# A nanobody against a streptococcal sodium-dependent phosphate transporter

The target is a sodium-dependent phosphate transporter from Streptococcus, or possibly one domain of it: MLTNILDSSRDLERIGDHTEALLNLTDYLQRKNVEFSDAALKELEEVYRQTSDFIKDALDSVENNDIEKARSLVERHEAINKIERVLRKTHIKRLNKGECSTQVGVNFIDIISHYTRVSDHAMNLAEKVFAEQI

The starting nanobody (VHH) is: QVQLQESGGGLVQAGGSLRLSCAASGTDIRIFESGWYRQAPGKEREFVATIDLDDDTDYADSVKGRFTISRDNAKNTVYLQMNSLKPEDTAVYYCAVLGIDADSPNYARTYWGQGTQVTVSS

Backbone model:
């Protein structure tokens, strides 16, 4: 119990850190007029929506001690991670083929990595809810 | 709601060919990876082939060189060209897609078809 509270505080702190890094990165990219393709922007939007909704549901499961909701997030987290892995692979290949600029490709991958870390820490929070029942 | 419809299965003699199709329907679905899996009677479902957003493919060792996965993004359809078929390829073939369903925005998941039977006679 006490260890789970301390670990949860670290997970919340890490989510905040990655969220702040995302805000700083997007502000920097806007100031530098980095232009993502329409396809890349749609991909980022899709991952943003899934990550944001995932975090909300994970926090709700912790707040309400909702074991069933917390357990249901495992499969969803795995799917989000697979989608993010596909997107990284796709964009590394586009970068290597010269189909996007280095600046665009590297920043896209960096944004996805921050989303991955946020969802991982949110999953850690939810896991503590159903792990205590074991 | 995502729906997958496989077609193209049937009975074929060893050495023959078949082309499977899987049409995905569902307004506002975004597909990140598509694949084919198969299940023979009394066995577990096994991986056959996948194709991702960048047309990067992967195959099970047992089908490399004989099977080719492809897709048509405009039709949301994935294909499996199966050549040099063997009796051990006999199975129900399932289409699978990894995606986000806009009608269910909280569901990032793998969706499965109902399967199509492929029977290879010796």
């Amino acid at each position: 119990m006490l260890t789970n509270i301390l670990d949860s505080s670290r997970d919340l702190e890490r989510i905040g850190d990655h969220t702040e890094a995302l805000l700083n990165l997007t502000d920097y990219l806007q100031r530098k007029n980095v232009e993502f393709s329409d396809a890349a922007l749609k991909e980022l939007e899709e991952v943003y929506r899934q990550t944001s909704d995932f975090i909300k549901d994970a926090l709700d499961s912790v707040e309400n001690n909702d074991i069933e909701k917390a357990r249901s997030l495992v499969e969803r987290h795995e799917a989000i991670n697979k989608i993010e892995r596909v997107l990284r692979k796709t964009h590394i290949k586009r970068l290597n083929k010269g189909e996007c600029s280095t600046q665009v490709g590297v920043n896209f991958i960096d944004i996805i990595s921050h989303y991955t870390r946020v969802s991982d820490h949110a999953m850690n929070l939810a896991e503590k809810v159903f792990a205590e029942q074991i | 709601q995502v729906q997958l419809q496989e077609s193209g299965g049937g009975l074929v003699q060893a050495g023959g060919s078949l082309r499977l199709s899987c049409a995905a329907s569902g307004t506002d679905i975004r597909i990140f990876e598509s694949g084919w899996y198969r299940q023979a009677p009394g066995k577990e479902r096994e991986f056959v082939a996948t194709i991702d957003l960048d047309d990067d493919t992967d195959y099970a060792d047992s089908v490399k060189g004989r099977f080719t996965i492809s897709r048509d993004n405009a039709k949301n359809t994935v294909y499996l060209q199966m050549n040099s078929l063997k009796p051990e390829d006999t199975a129900v073939y399932y289409c699978a897609v990894l995606g986000i369903d806009a009608d269910s925005p909280n569901y990032a998941r793998t969706y499965w078809g109902q399967g199509t039977q492929v029977t290879v006679s010796s």

The site is a helical surface. Its hydrophobic centre, formed by target Ala79, Ile83, Val86 and Leu87, is bordered by Glu43, Glu46 and Gln50 on one side and by Lys89 and Lys93 at one end. The starting nanobody covers the centre with Phe32, Leu53, Leu98, Ile100 and Ala108, while its Arg30 meets the glutamates and its CDR2 aspartates meet the lysines.

Numbering is sequential along each chain and follows no antibody scheme. Every structure and binding effect described here is a computed prediction rather than a measurement.

## CDR3 around target Gln50 and Ile83

Trial 1 makes the change A108M, and the predicted effect is strongly negative. Binder Ala108 lies against target Gln50 and Ala79, whereas the methionine variant has no reliable placement on the target. A methyl group fits where two surfaces approach closely, so the longer side chain probably lacks room. The starting design remains the current lead.

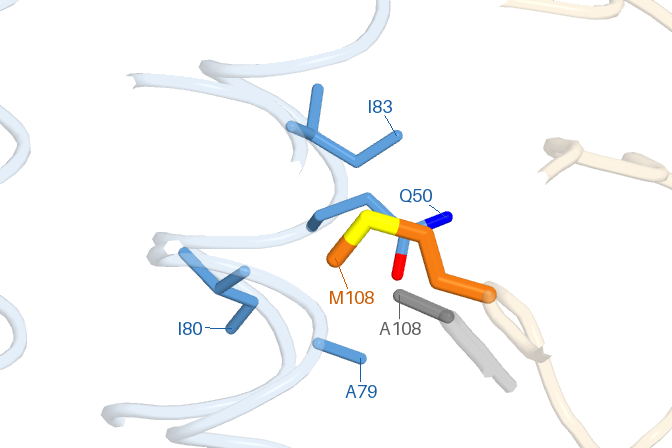
A108M, with the old side chain in gray, the new one in orange, and target Gln50, Ala79, Ile80 and Ile83 in blue. Throughout, dashed lines are the polar contacts of just the one model drawn; the text goes by what most predictions agree on, which may be fewer bonds.

For N106K, in trial 2, the predicted effect is positive. Binder Asn106 rests on target Asp53 and makes a backbone hydrogen bond to Arg76; Lys106 instead makes one to Gln50. Elsewhere, binder Asp58 gains a salt bridge to target Lys89, while binder Phe32 leaves target Leu87 and binder Ile100 leaves target Gln50 and Ile83. The lysine forms no salt bridge itself, so the benefit may come from a resettling of the whole interface. This variant becomes the current lead.

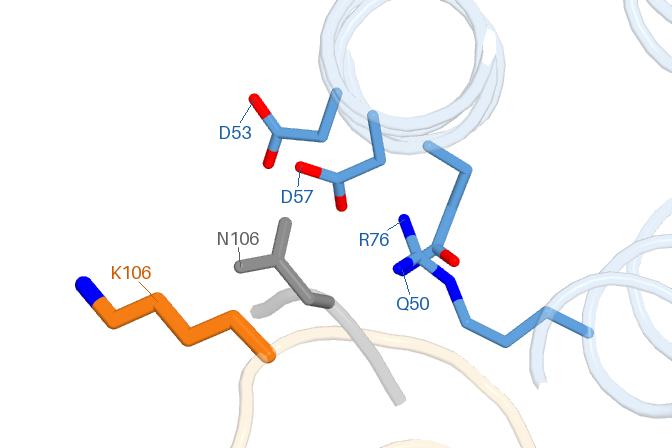
N106K beside target Gln50, Asp53, Asp57 and Arg76.

Trial 3 introduces I100H, with a large negative predicted effect. In the current lead, binder Ile100 leans on target Glu46, but with histidine no dependable complex emerges. A flat, polar ring may be a poor substitute for an aliphatic side chain at the edge of the hydrophobic centre. Isoleucine is retained.

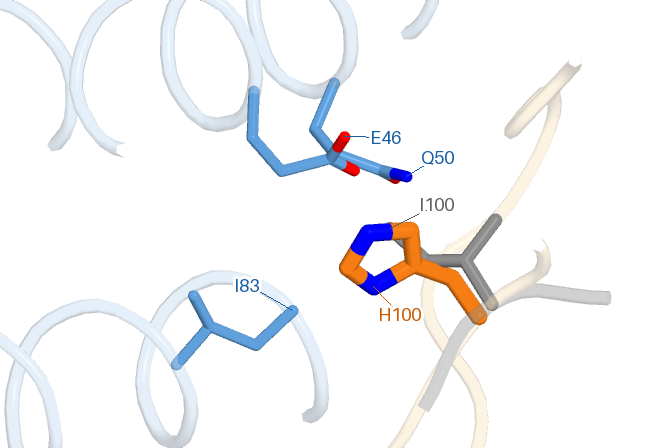
I100H with target Glu46, Gln50 and Ile83.

Trial 4 combines L98G/Y107F/A108M, and the predicted effect is sharply negative. In the current lead, binder Leu98 covers target Ala79, Lys82 and Ile83, and binder Tyr107 lies against target Arg76. Binder Ala108 touches target Ile83 and makes a backbone hydrogen bond to Gln50. The variant cannot be placed with confidence and is dropped. Glycine removes the leucine's packing surface and phenylalanine removes a hydroxyl, but A108M, already unfavorable alone, could be explanation enough.

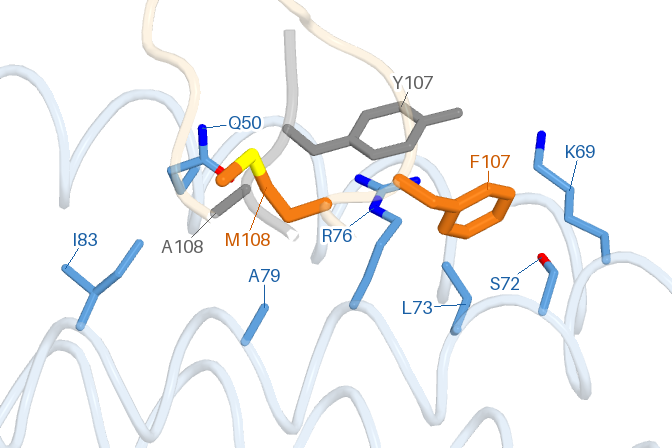
Y107F/A108M laid onto the earlier design's pose, near target Gln50, Arg76, Ala79 and Ile83.

## The charged rim and neighbouring hydrophobic contacts

The predicted effect of D54S, in trial 5, is negative. Binder Asp54 packs against target Thr90 and pairs with Arg94, while serine offers only a hydrogen bond to Thr90. Its neighbours also rearrange. Target Lys89 pairs with binder Asp52 and Asp56 instead of Asp58, Asp56 loses target Lys97, and binder Leu53 moves from target Glu43 to Val86. The smaller side chain may cover this part of the helix less well, although the rearrangement could also contribute. The change is not kept.

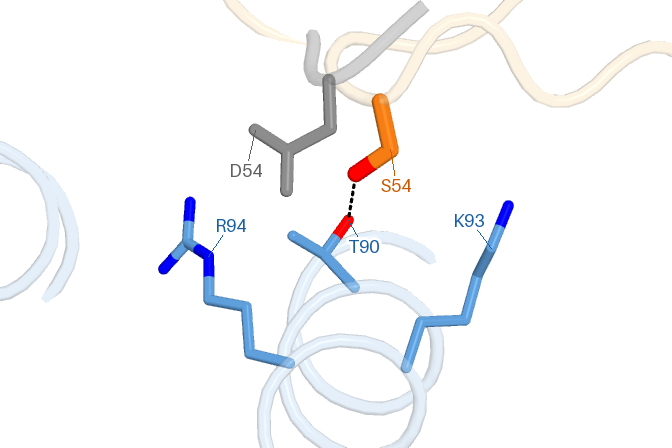
D54S facing target Thr90, Lys93 and Arg94.

Trial 6, R30E/L98W/Y107E, has a strongly negative predicted effect. Binder Arg30 has no persistent partner in the current lead, whereas Leu98 sits on the hydrophobic centre and Tyr107 on target Arg76. Tryptophan may be too bulky there, and glutamate gives up the tyrosine's aromatic surface. The variant has no credible binding geometry from which to separate these possibilities, and it is set aside.

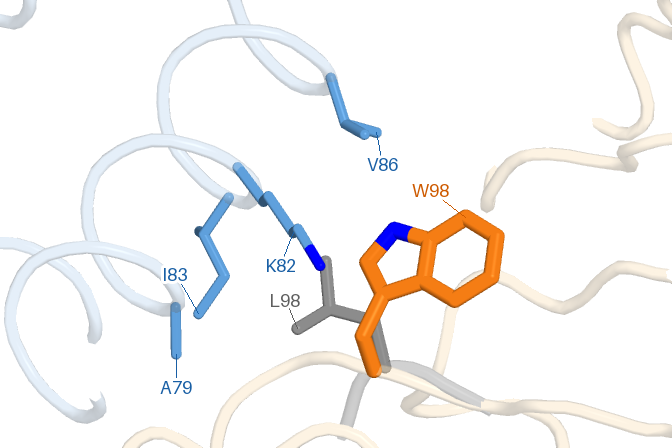
L98W superimposed on the earlier design's pose, with target Ala79, Lys82, Ile83 and Val86.

With R30K/D58N/A108Q, in trial 7, the predicted effect is heavily negative. No trustworthy complex results, so the current lead stands. Lysine preserves the charge at binder position 30, but asparagine cannot reproduce the salt bridge from Asp58 to target Lys89. Glutamine also enlarges binder position 108 beside target Ile83, which fits the crowding inferred for methionine without isolating it.

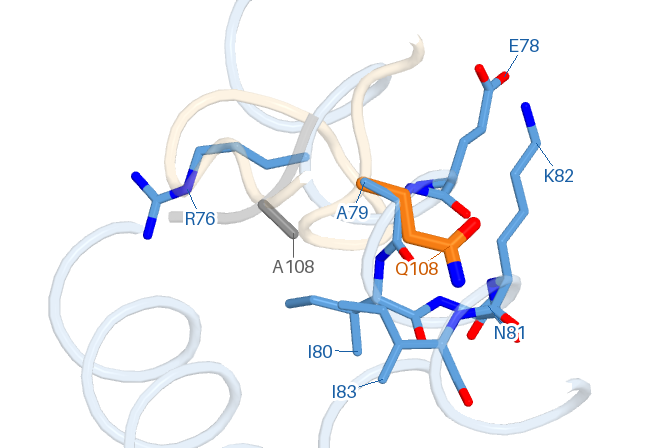
A108Q laid onto the earlier design's pose, alongside target Arg76, Ala79, Ile80 and Ile83.

Trial 8 makes F32V/L53F/D54T, for a large negative predicted effect. Beforehand, binder Phe32 contacts target Glu46 and Ile83, binder Leu53 contacts target Glu43 and Leu87, and binder Asp54 contacts target Thr90 and Arg94. Afterwards the nanobody's position is uncertain. Shrinking one hydrophobic side chain while enlarging another may spoil their joint fit, though threonine could share the responsibility. None of these changes is carried forward.

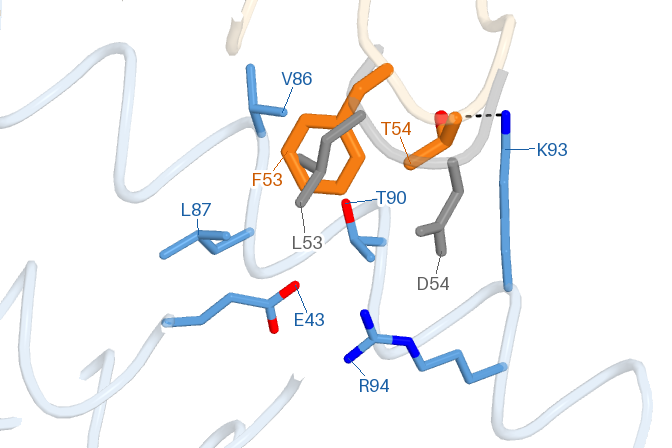
L53F/D54T among target Glu43, Leu87, Thr90 and Arg94.

In trial 9, D52N has an essentially neutral predicted effect. Both aspartate and asparagine hydrogen-bond to target Thr90, which suggests that the charge is dispensable here. Binder Tyr107 gains a hydrogen bond to target Asp57 without evident benefit, and the current lead keeps Asp52.

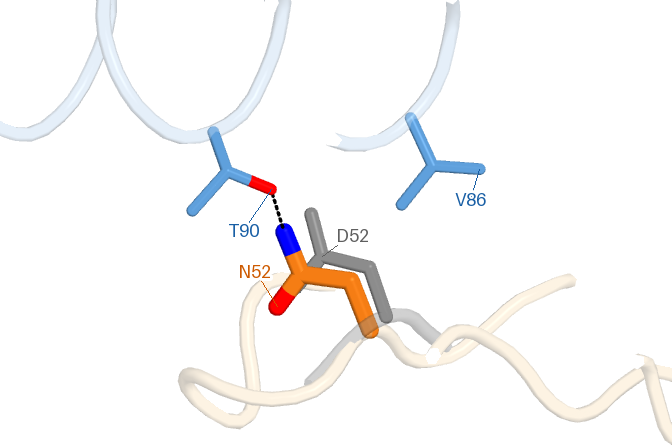
D52N next to target Val86 and Thr90.

## Binder Leu53 and contacts across the site

Trial 10 brings together L53I/Y107I/A108L, and the predicted effect is strongly negative. The changes alter the binder's packing against target Glu43 and Leu87, Arg76, and Ile83, respectively, and no convincing arrangement replaces it. All the new side chains are hydrophobic, so shape and size are plausible causes, including renewed bulk at position 108. The current lead is unchanged.

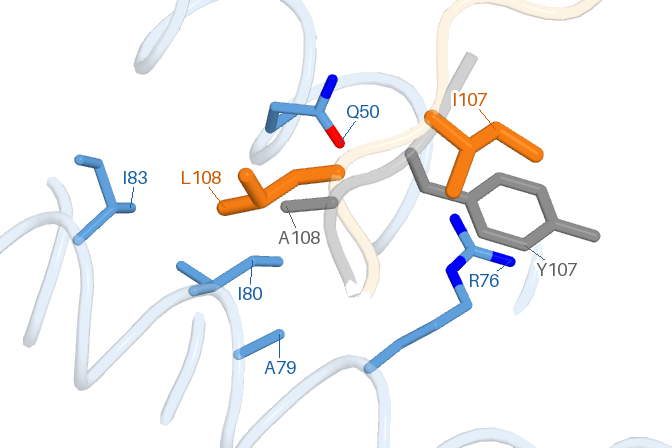
Y107I/A108L with target Gln50, Arg76, Ala79, Ile80 and Ile83.

The predicted effect of L53N/D56Q/I100H, in trial 11, is sharply negative. Asparagine puts a polar group where binder Leu53 meets target Leu87, and glutamine removes the charge that pairs binder Asp56 with target Lys93 and Lys97. The variant finds no well-defined position and is discarded. Because I100H is so unfavorable alone, little can be concluded about its companions.

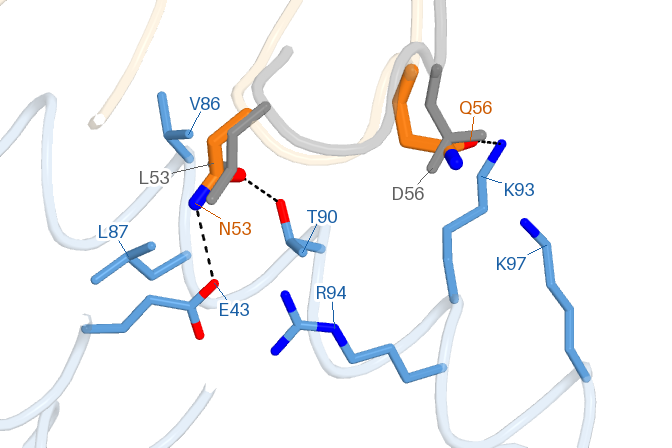
L53N/D56Q near target Glu43, Leu87, Lys93 and Lys97.

For L53W/D56E/D58Q, trial 12 gives a large negative predicted effect. Glutamate keeps the charge that binder Asp56 presents to target Lys93 and Lys97, although at greater reach. Tryptophan adds considerable bulk near target Leu87, and glutamine forfeits the ionic pairing with target Lys89. Any of these could explain why the complex is no longer reliably modelled, and none is kept.

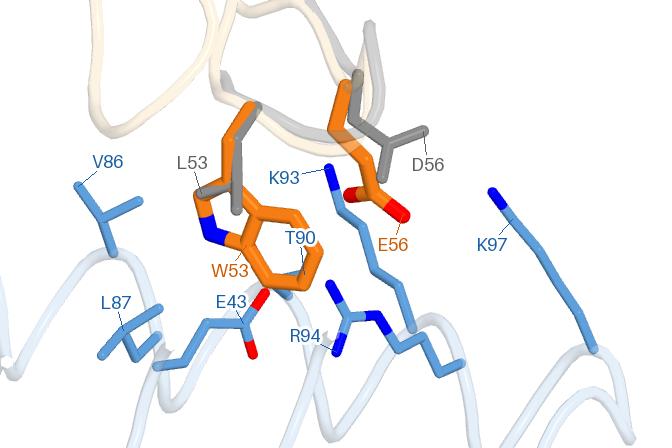
L53W/D56E superimposed on the earlier design's pose, with target Glu43, Leu87, Lys93 and Lys97.

## The target helix from Ala79 to Arg94

Trial 13 combines I29F/F32Y/D54Y, and the predicted effect is strongly positive. Binder position 29 has no lasting target contact before or after. Tyr32 keeps the phenylalanine's contact with target Ile83 and exchanges Glu46 for Leu87. Tyr54 gives up the aspartate's salt bridge to target Arg94 but still covers Thr90, and it both packs against and hydrogen-bonds to Glu43.

Elsewhere, binder Ile100 regains target Gln50 and Ile83, binder Ala108 regains target Ala79, and binder Leu53 leaves target Glu43. Tyrosine offers a broad ring and a polar tip, which plausibly suits the boundary between hydrophobic and charged surface, but no single change can be credited. All three pass into the current lead.

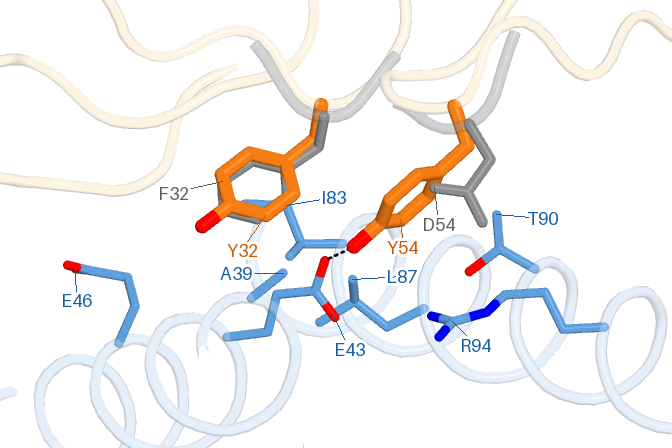
F32Y/D54Y among target Glu43, Glu46, Ile83, Leu87, Thr90 and Arg94.

With D52S, in trial 14, the predicted effect is negligible. Binder Asp52 now only grazes target Val86, Lys89 and Thr90, and serine brushes Val86 and Thr90 just as lightly. Such marginal contact probably explains the tolerance. Binder Arg30, which pairs with target Glu46 in the current lead, loses that salt bridge at no apparent cost. Asp52 stays.

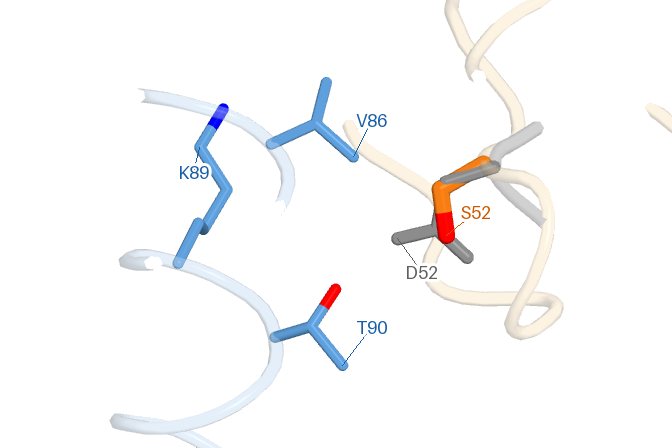
D52S beside target Val86, Lys89 and Thr90.

Trial 15, D56L/D58L/L98F, has a heavily negative predicted effect. In the current lead, binder Asp56 rests on target Lys93, binder Asp58 pairs with target Lys89, and binder Leu98 fits against target Ala79, Lys82 and Ile83. The variant has no dependable placement and is not adopted. Leucines cannot complement the lysines' charge, and phenylalanine may fit the centre poorly, but these contributions are not separated.

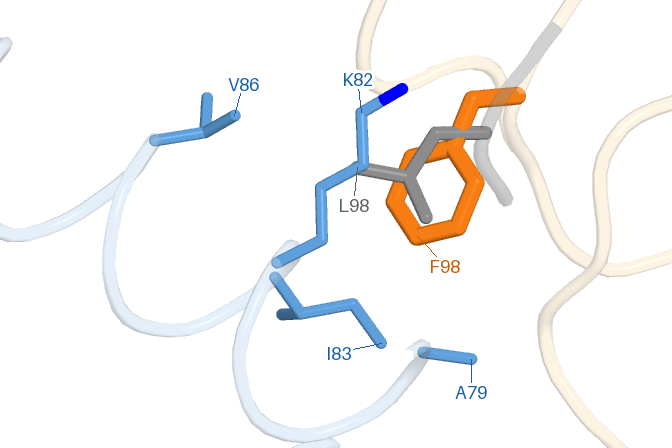
L98F against target Ala79, Lys82, Ile83 and Val86.

## The interface as a whole

The best design comes from trial 13 and carries I29F/F32Y/D54Y/N106K, with a large positive predicted effect relative to the start: QVQLQESGGGLVQAGGSLRLSCAASGTDFRIYESGWYRQAPGKEREFVATIDLYDDTDYADSVKGRFTISRDNAKNTVYLQMNSLKPEDTAVYYCAVLGIDADSPKYARTYWGQGTQVTVSS

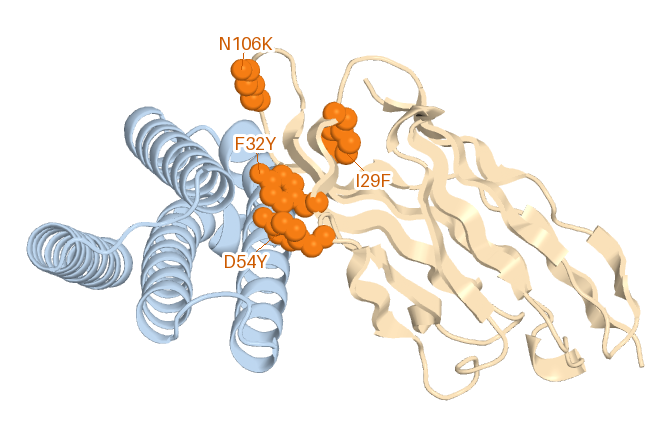
The whole final complex, with the target pale blue, the binder pale orange, and side chains that differ from the start as orange spheres.

The predictions favor a binder that covers the hydrophobic centre around target Ile83 with aliphatic Leu98 and Ile100, a small Ala108 and an aromatic residue at 32. They favor Lys106, which, like Ala108, makes a backbone hydrogen bond to target Gln50, while binder Tyr107 rests on target Arg76. Tyrosines at 32 and 54 are favored as a set with Phe29, with Tyr54 spanning target Glu43 and Thr90. At the basic end, the best design presents acidic side chains: binder Glu33 and Asp58 pair with target Lys89, and binder Asp56 lies against target Lys93. Binder position 52 tolerates asparagine or serine.

The clearest changes to avoid are methionine at 108, histidine at 100 and serine at 54, each predicted to weaken binding on its own. The predictions also disfavor other large residues at 108, replacements for Leu53, Leu98 or Tyr107, and loss of charge at 56 or 58, although that evidence comes only from combined changes.